Engineer: An exposed phenylalanine sits amid the site on our target, flagellar assembly factor FliW 1 from Wolinella succinogenes.

The target sequence is MVYELKSPLLGFEEIKEFDLVEVDEMFAKIKAINNPSIEITLANPYALREYSFDIPAYIQALLDINAQSKVRVFCTVVIQNPIDESRVNFLAPLIFNDDNQTAAQIALSIKDYPDFSVADKIKNYVKE

The starting nanobody is DVQLQESGGGLVQAGGSLRLSCAASGSLLGMLLLGWWRQAPGKEREFVARIVLLEYIKLADSVKGRFTISIDSAENTLALQMNRLKPEDTAVYYCFAFNVSLYWGQGTQVTVSS

Backbone model:
Amino acid sequence: MVYELKSPLLGFEEIKEFDLVEVDEMFAKIKAINNPSIEITLANPYALREYSFDIPAYIQALLDINAQSKVRVFCTVVIQNPIDESRVNFLAPLIFNDDNQTAAQIALSIKDYPDFSVADKIKNYVKE
Amino acid sequence: DVQLQESGGGLVQAGGSLRLSCAASGSLLGMLLLGWWRQAPGKEREFVARIVLLEYIKLADSVKGRFTISIDSAENTLALQMNRLKPEDTAVYYCFAFNVSLYWGQGTQVTVSS
């Protein structure tokens, strides 16, 4: 599903549109439409940990979010070598409004969310 | 780009065993996710088994205790050992690998006769 990006994606400010593909219950990916060589791994934070945050008012306005909106949330993943050192950024979630196919990345403050990390190891949350 | 090729499928009698192998053109050790899905005629593709971070294994309830997933580092292959096969296991089996990109194999047919 193709989404219009309404705020800059950290490190990839030229991306305007991307195709979101869910891989399984834990992972997804996005592929930039205007530069298909850019692919970014995403993780479902709700599959990894207890996770919640307030969507800032300016993001709600950018994405036209209301009480009836169908929203999905993913966090960016940095792949590492070795692979079990790969990290997820819980302080910068991507919000997807499925009602109008818009998306934005939020920058959460560590002051407001002291238990979140910009670079938390995925292996800390994968069990079984 | 990584290319995946399954082998080891075929015809087997119920109660028998098969070992599927998935050869990769690039290192499997760099993958967040490795696994097997299957698709029976007229049915949706269904999850069989996967490994996360080369260590954390999950199997579908329908194959638990009968199937084993593993990585052969020397051969750079993903394996699915299938024991006590049932006619319900008849399907095309696909391996997949994921890191930034998602890779699928072409599939290998497994047919279990009664």

Numbering runs sequentially along each chain, with no antibody scheme. What surrounds that ring?

Analyst: All structures and effects here are computed, with no experimental confirmation. The ring is target Phe27, contacted by the binder's Leu32 and Leu33 in CDR1, Val52 in CDR2 and Phe98 in CDR3. Nearby, binder Arg50 and Lys58 form salt bridges with target Glu25.

Engineer: How would binding shift if the binder took on p.Val52Leu/p.Tyr56Phe/p.Val100Thr?

Analyst: It would probably strengthen. The longer Leu52 keeps target Phe27 and Val126 and reaches Met26. Phe56, also in CDR2, rests against target Val126 as tyrosine did. In CDR3, Thr100 keeps target Glu39, adds Ile40 and hydrogen-bonds to Thr41. No substitution can take sole credit, but all three carry forward as the running best.

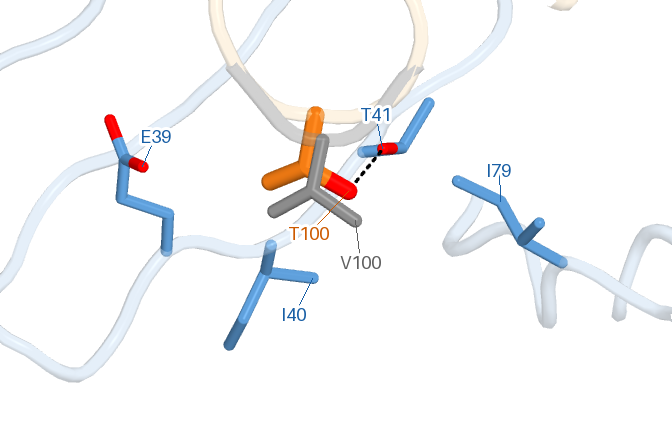
The p.Val100Thr site near target Glu39, Ile40 and Thr41, with the old side chain gray, the new one orange and target residues blue. Only one of the repeated predictions is pictured each time, with dashes for its possible hydrogen bonds; the text goes by what most predictions agree on, which may be fewer bonds.

Engineer: Is p.Leu33Tyr/p.Leu54Phe/p.Thr100Tyr predicted to strengthen or weaken binding?

Analyst: To weaken it greatly, with no reliable placement on the target. Leu33 lay against target Phe27, CDR2's Leu54 against Ile83, and Thr100 bonded to Thr41. Three bulky rings may crowd those spots, so the running best stays.

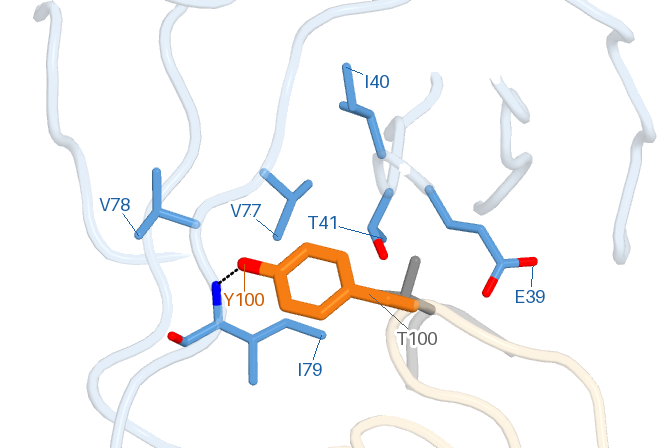
The p.Thr100Tyr site near target Glu39, Ile40 and Thr41.

Engineer: What's the predicted effect of p.Leu33Ile/p.Phe56Tyr/p.Phe98Asn?

Analyst: Negative, and strongly so. The candidate finds no dependable binding mode. Phe98 covered target Val23, Phe27, Lys29 and Thr41, and a small, polar asparagine plausibly suits that largely nonpolar surface poorly. The altered branching at 33 or the hydroxyl at 56 could also contribute.

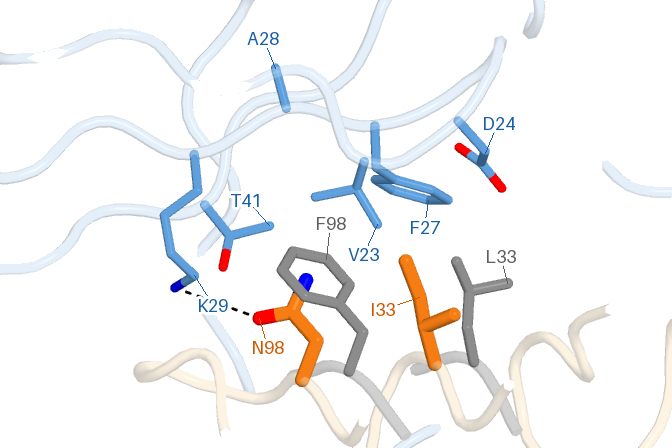
The p.Phe98Asn/p.Leu33Ile sites near target Val23, Phe27, Lys29 and Thr41.

Engineer: Evaluate the effect of p.Leu32Gly/p.Leu33Phe on affinity.

Analyst: Predicted affinity falls sharply, and the docking becomes uncertain. Leu32 spanned target Phe27, Ile79 and Ile83. Glycine would leave that hydrophobic patch uncovered, while a ring at 33 might crowd target Phe27.

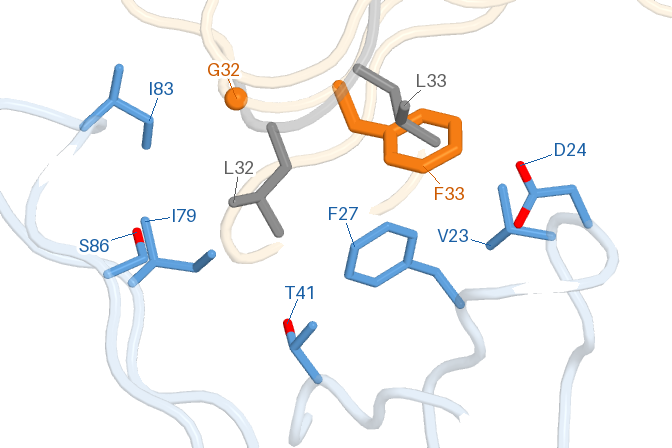
The p.Leu32Gly/p.Leu33Phe sites near target Phe27, Ile79 and Ile83.

Engineer: Does the p.Phe56Tyr variant lose affinity?

Analyst: No, predicted affinity is about preserved. Either ring lies against target Val126, so the hydroxyl seems unimportant. That suggests the first candidate's gain came from 52, 100 or both. The running best keeps Phe56.

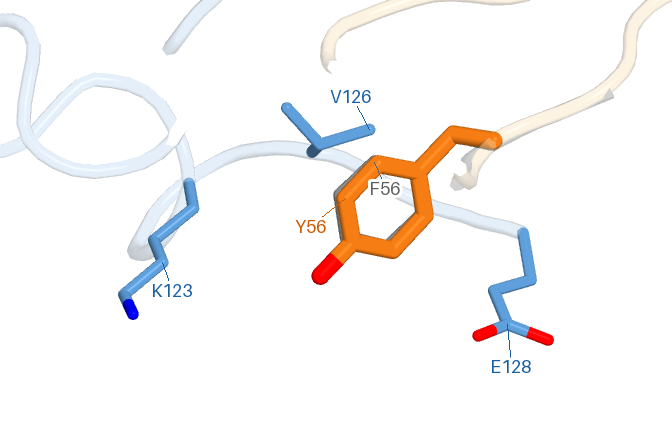
The p.Phe56Tyr site near target Lys123, Val126 and Glu128.

Engineer: How would binding shift with p.Gly30Arg/p.Phe56Leu?

Analyst: It would likely weaken. In CDR1, Gly30 grazed target Ile83, and arginine only skims Ile83 and Asn81. Leu56 still meets target Val126, perhaps covering it less well than a ring. The contacts don't settle which is responsible, and neither is kept.

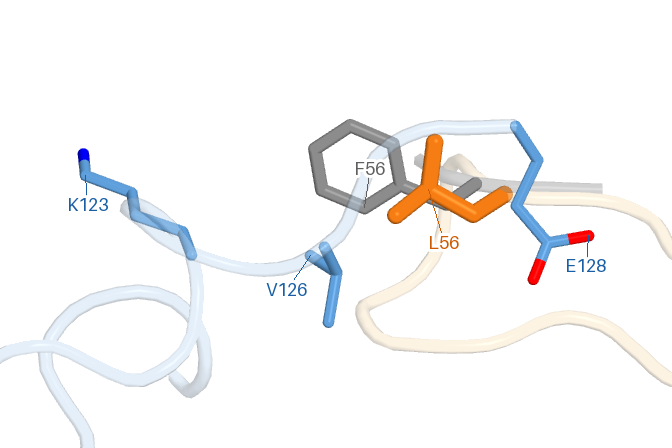
The p.Phe56Leu site near target Lys123, Val126 and Glu128.

Engineer: Should p.Gly30Leu/p.Leu32Met strengthen or weaken binding?

Analyst: It is predicted to weaken it badly, leaving no trustworthy complex. Methionine is hydrophobic, but may fit target Phe27, Ile79 and Ile83 less snugly than branched leucine. Alternatively, leucine at 30 may distort the loop.

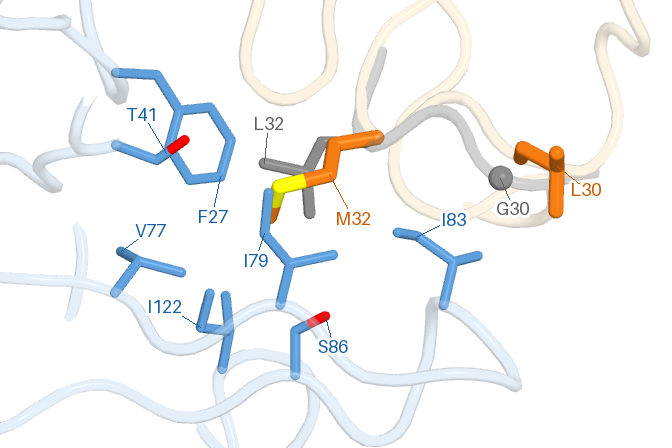
The p.Leu32Met/p.Gly30Leu sites near target Phe27, Ile79 and Ile83.

Engineer: What's the expected effect of p.Leu54Gln/p.Phe56Trp?

Analyst: Negative. Tryptophan extends beyond target Val126 to Lys123 and Glu128, while Gln54 stays against target Ile83. A polar amide beside isoleucine, or a large ring among charges, may cost more than the added reach provides. The running best stands.

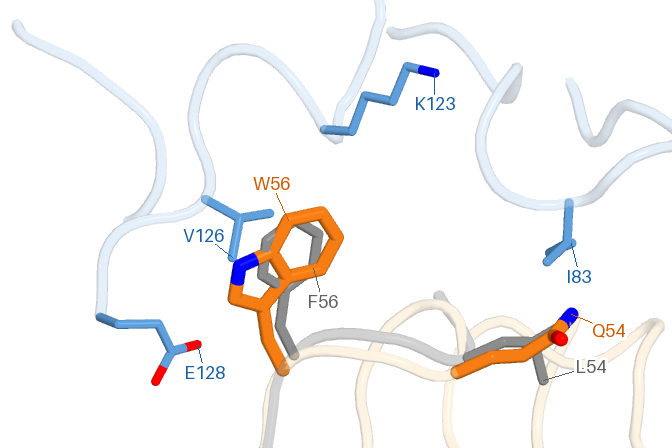
The p.Phe56Trp/p.Leu54Gln sites near target Ile83, Lys123, Val126 and Glu128.

Engineer: Evaluate p.Arg50Pro/p.Phe56Leu/p.Ile57Leu for affinity.

Analyst: Predicted affinity drops steeply, with no settled arrangement. In the running best, Arg50 only brushes target Glu25, Phe56 meets Val126, and Ile57 has no stable partner. An earlier candidate stayed docked with Leu56, so I suspect proline, which removes a charge and may disrupt the strand entering CDR2.

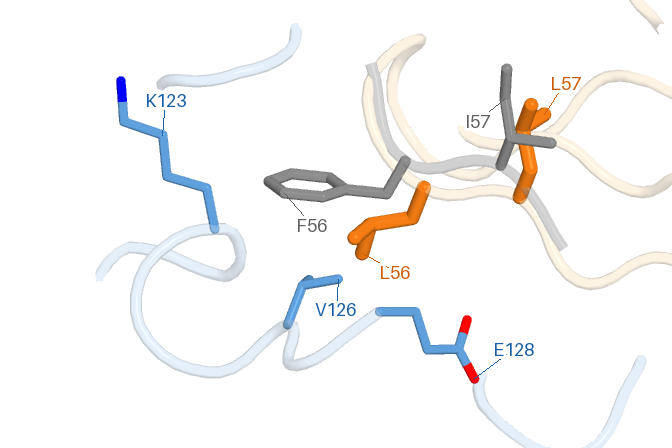
The p.Phe56Leu/p.Ile57Leu sites, overlaid on the earlier design's pose, near target Lys123, Val126 and Glu128.

Engineer: Does the p.Asn99Ser variant lose affinity?

Analyst: No, it is predicted to gain, and becomes the running best. This CDR3 position bonds to target Thr41 through the backbone, before and after. Neighboring Thr100 actually loses its contact with target Ile40 and its bond to Thr41. The smaller serine may ease the loop's fit, but the contacts don't explain the gain.

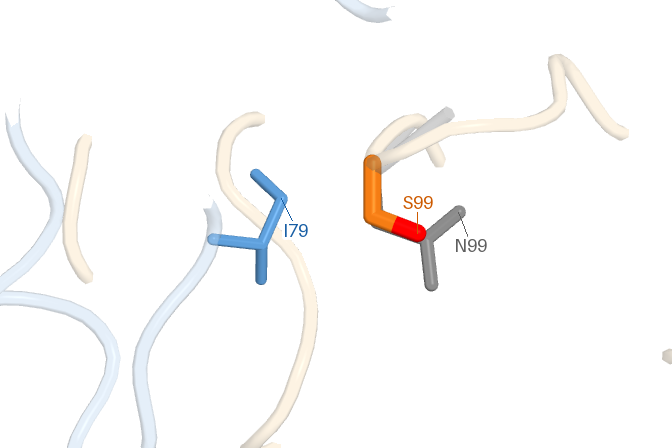
The p.Asn99Ser site near target Ile79.

Engineer: How would binding shift with p.Leu102Asn?

Analyst: It would likely weaken. Leu102 in CDR3 lightly touched target Val23 and Lys29. Asparagine does likewise and skims Val21, while binder Phe96 picks up target Val23. Those valines probably prefer a nonpolar neighbor, even at a distance. Leucine stays.

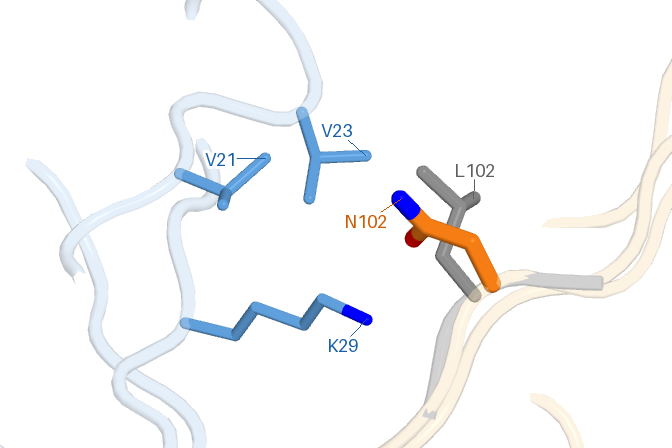
The p.Leu102Asn site near target Val21, Val23 and Lys29.

Engineer: Is p.Met31Tyr/p.Ile57Gly predicted to strengthen or weaken binding?

Analyst: Neither; predicted binding stays about the same. CDR1 position 31 just grazes target Ile83 either way, and glycine gives up Ile57's faint touch on target Glu128. Both look peripheral, and neither substitution carries forward.

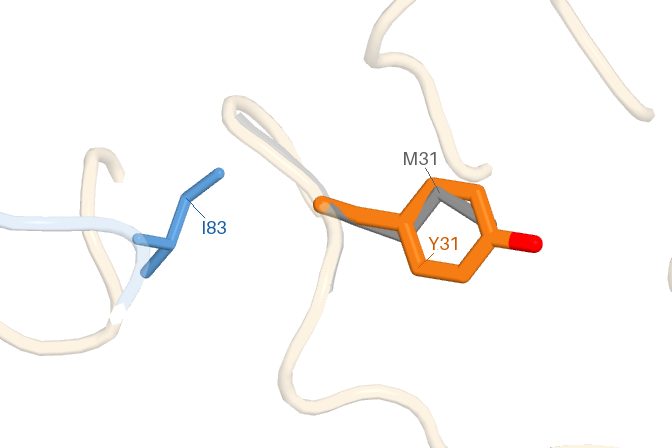
The p.Met31Tyr site near target Ile83.

Engineer: What's the predicted effect of p.Phe56Gly?

Analyst: Negative, and severely so, with no credible docking. This substitution stands alone, so position 56 matters. Glycine removes the cover over target Val126 and may also loosen CDR2.

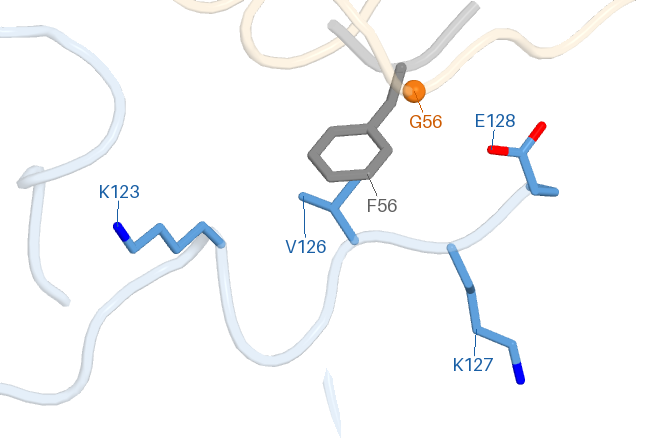
The p.Phe56Gly site near target Lys123, Val126, Lys127 and Glu128.

Engineer: Evaluate the effect of p.Leu29Phe/p.Leu32Glu/p.Leu33Phe on affinity.

Analyst: Predicted affinity decreases greatly, and the binder can't be placed reliably. Its Leu29 in CDR1 only skimmed target Ile83. The likelier costs are a charge at 32 against target Phe27, Ile79 and Ile83, and a ring replacing Leu33 beside Phe27.

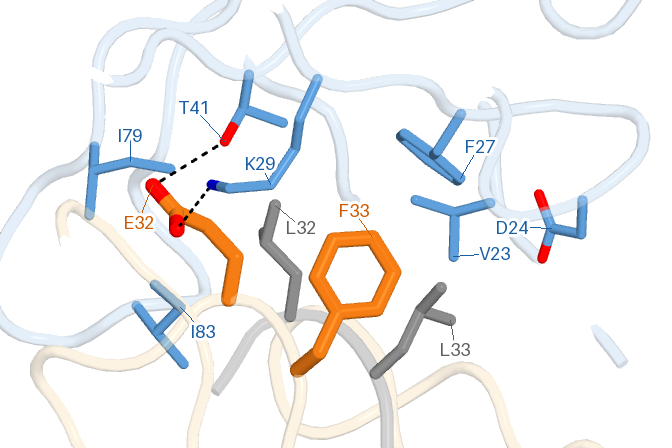
The p.Leu32Glu/p.Leu33Phe sites near target Phe27, Ile79 and Ile83.

Engineer: Does the p.Leu52Gly/p.Phe98Leu variant lose affinity?

Analyst: Yes, a great deal in the prediction, and its position becomes uncertain. Leu52 touched target Met26, Phe27 and Val126, while Phe98 covered target Val23, Phe27, Lys29 and Thr41. Both substitutions remove bulk around target Phe27, and this candidate can't separate their effects.

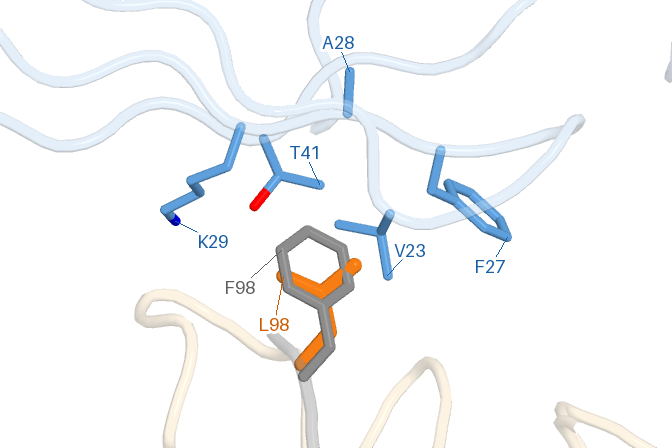
The p.Phe98Leu site near target Val23, Phe27, Lys29 and Thr41.

Engineer: How would binding shift with p.Gly30Asn/p.Phe98Leu?

Analyst: It would probably strengthen, and both carry forward. Asn30 merely brushes target Asn81 and Ile83. Leu98 keeps target Phe27, Lys29 and Thr41 but releases Val23, which binder Leu33 and framework Trp37 now contact, with Trp37 also bonding to its backbone. Meanwhile Leu52 loses target Met26, Leu53 loses target Ile122, and Leu54 loses target Ile83. The binder may be settling differently, though neither substitution is isolated. Since Leu98 is tolerated here, Gly52 was probably the previous candidate's main problem.

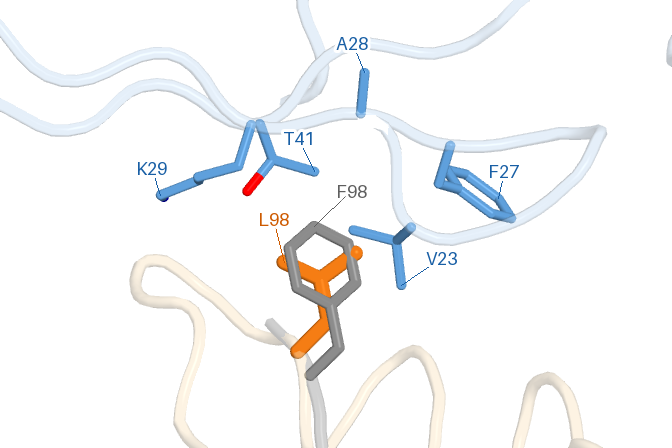
The p.Phe98Leu site among target Val23, Phe27, Lys29 and Thr41.

Engineer: Which design comes out best overall?

Analyst: That one, carrying p.Gly30Asn/p.Val52Leu/p.Tyr56Phe/p.Phe98Leu/p.Asn99Ser/p.Val100Thr. It is predicted to bind far better than the start, with moderate confidence in the interface.

Its sequence is DVQLQESGGGLVQAGGSLRLSCAASGSLLNMLLLGWWRQAPGKEREFVARILLLEFIKLADSVKGRFTISIDSAENTLALQMNRLKPEDTAVYYCFALSTSLYWGQGTQVTVSS

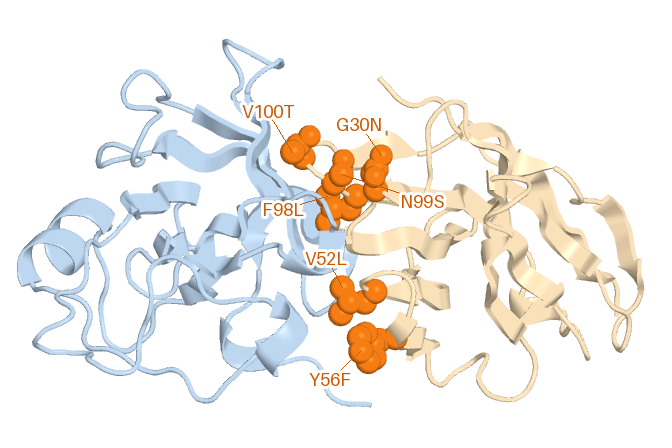
The whole final complex, with the target pale blue, the binder pale orange and side chains differing from the start as orange spheres.

Engineer: What does this target want from a binder?

Analyst: The predictions favor aliphatic side chains around target Phe27, with leucines at binder positions 32, 33, 52 and 98. Leu32 and Leu53 also cover target Ile83. Position 56 suits phenylalanine or tyrosine against target Val126, and 102 prefers leucine to asparagine beside target Val21 and Val23.

Polar contacts border that core. Binder Ser99 makes a backbone hydrogen bond with target Thr41, Thr100 now makes one with target Lys29, and Ser101 bonds to target Glu39. Binder Arg50 pairs with target Asp24 and Glu25, and Lys58 with Glu25, so positive charge appears to suit that edge. Binder Glu55 sits near the like-charged target Glu128, an untested liability.

The predictions disfavor glycine at 56 and asparagine at 102. On the less certain evidence of combined substitutions, they also disfavor replacing Leu32 or Leu33, proline at 50, glycine at 52 and asparagine at 98.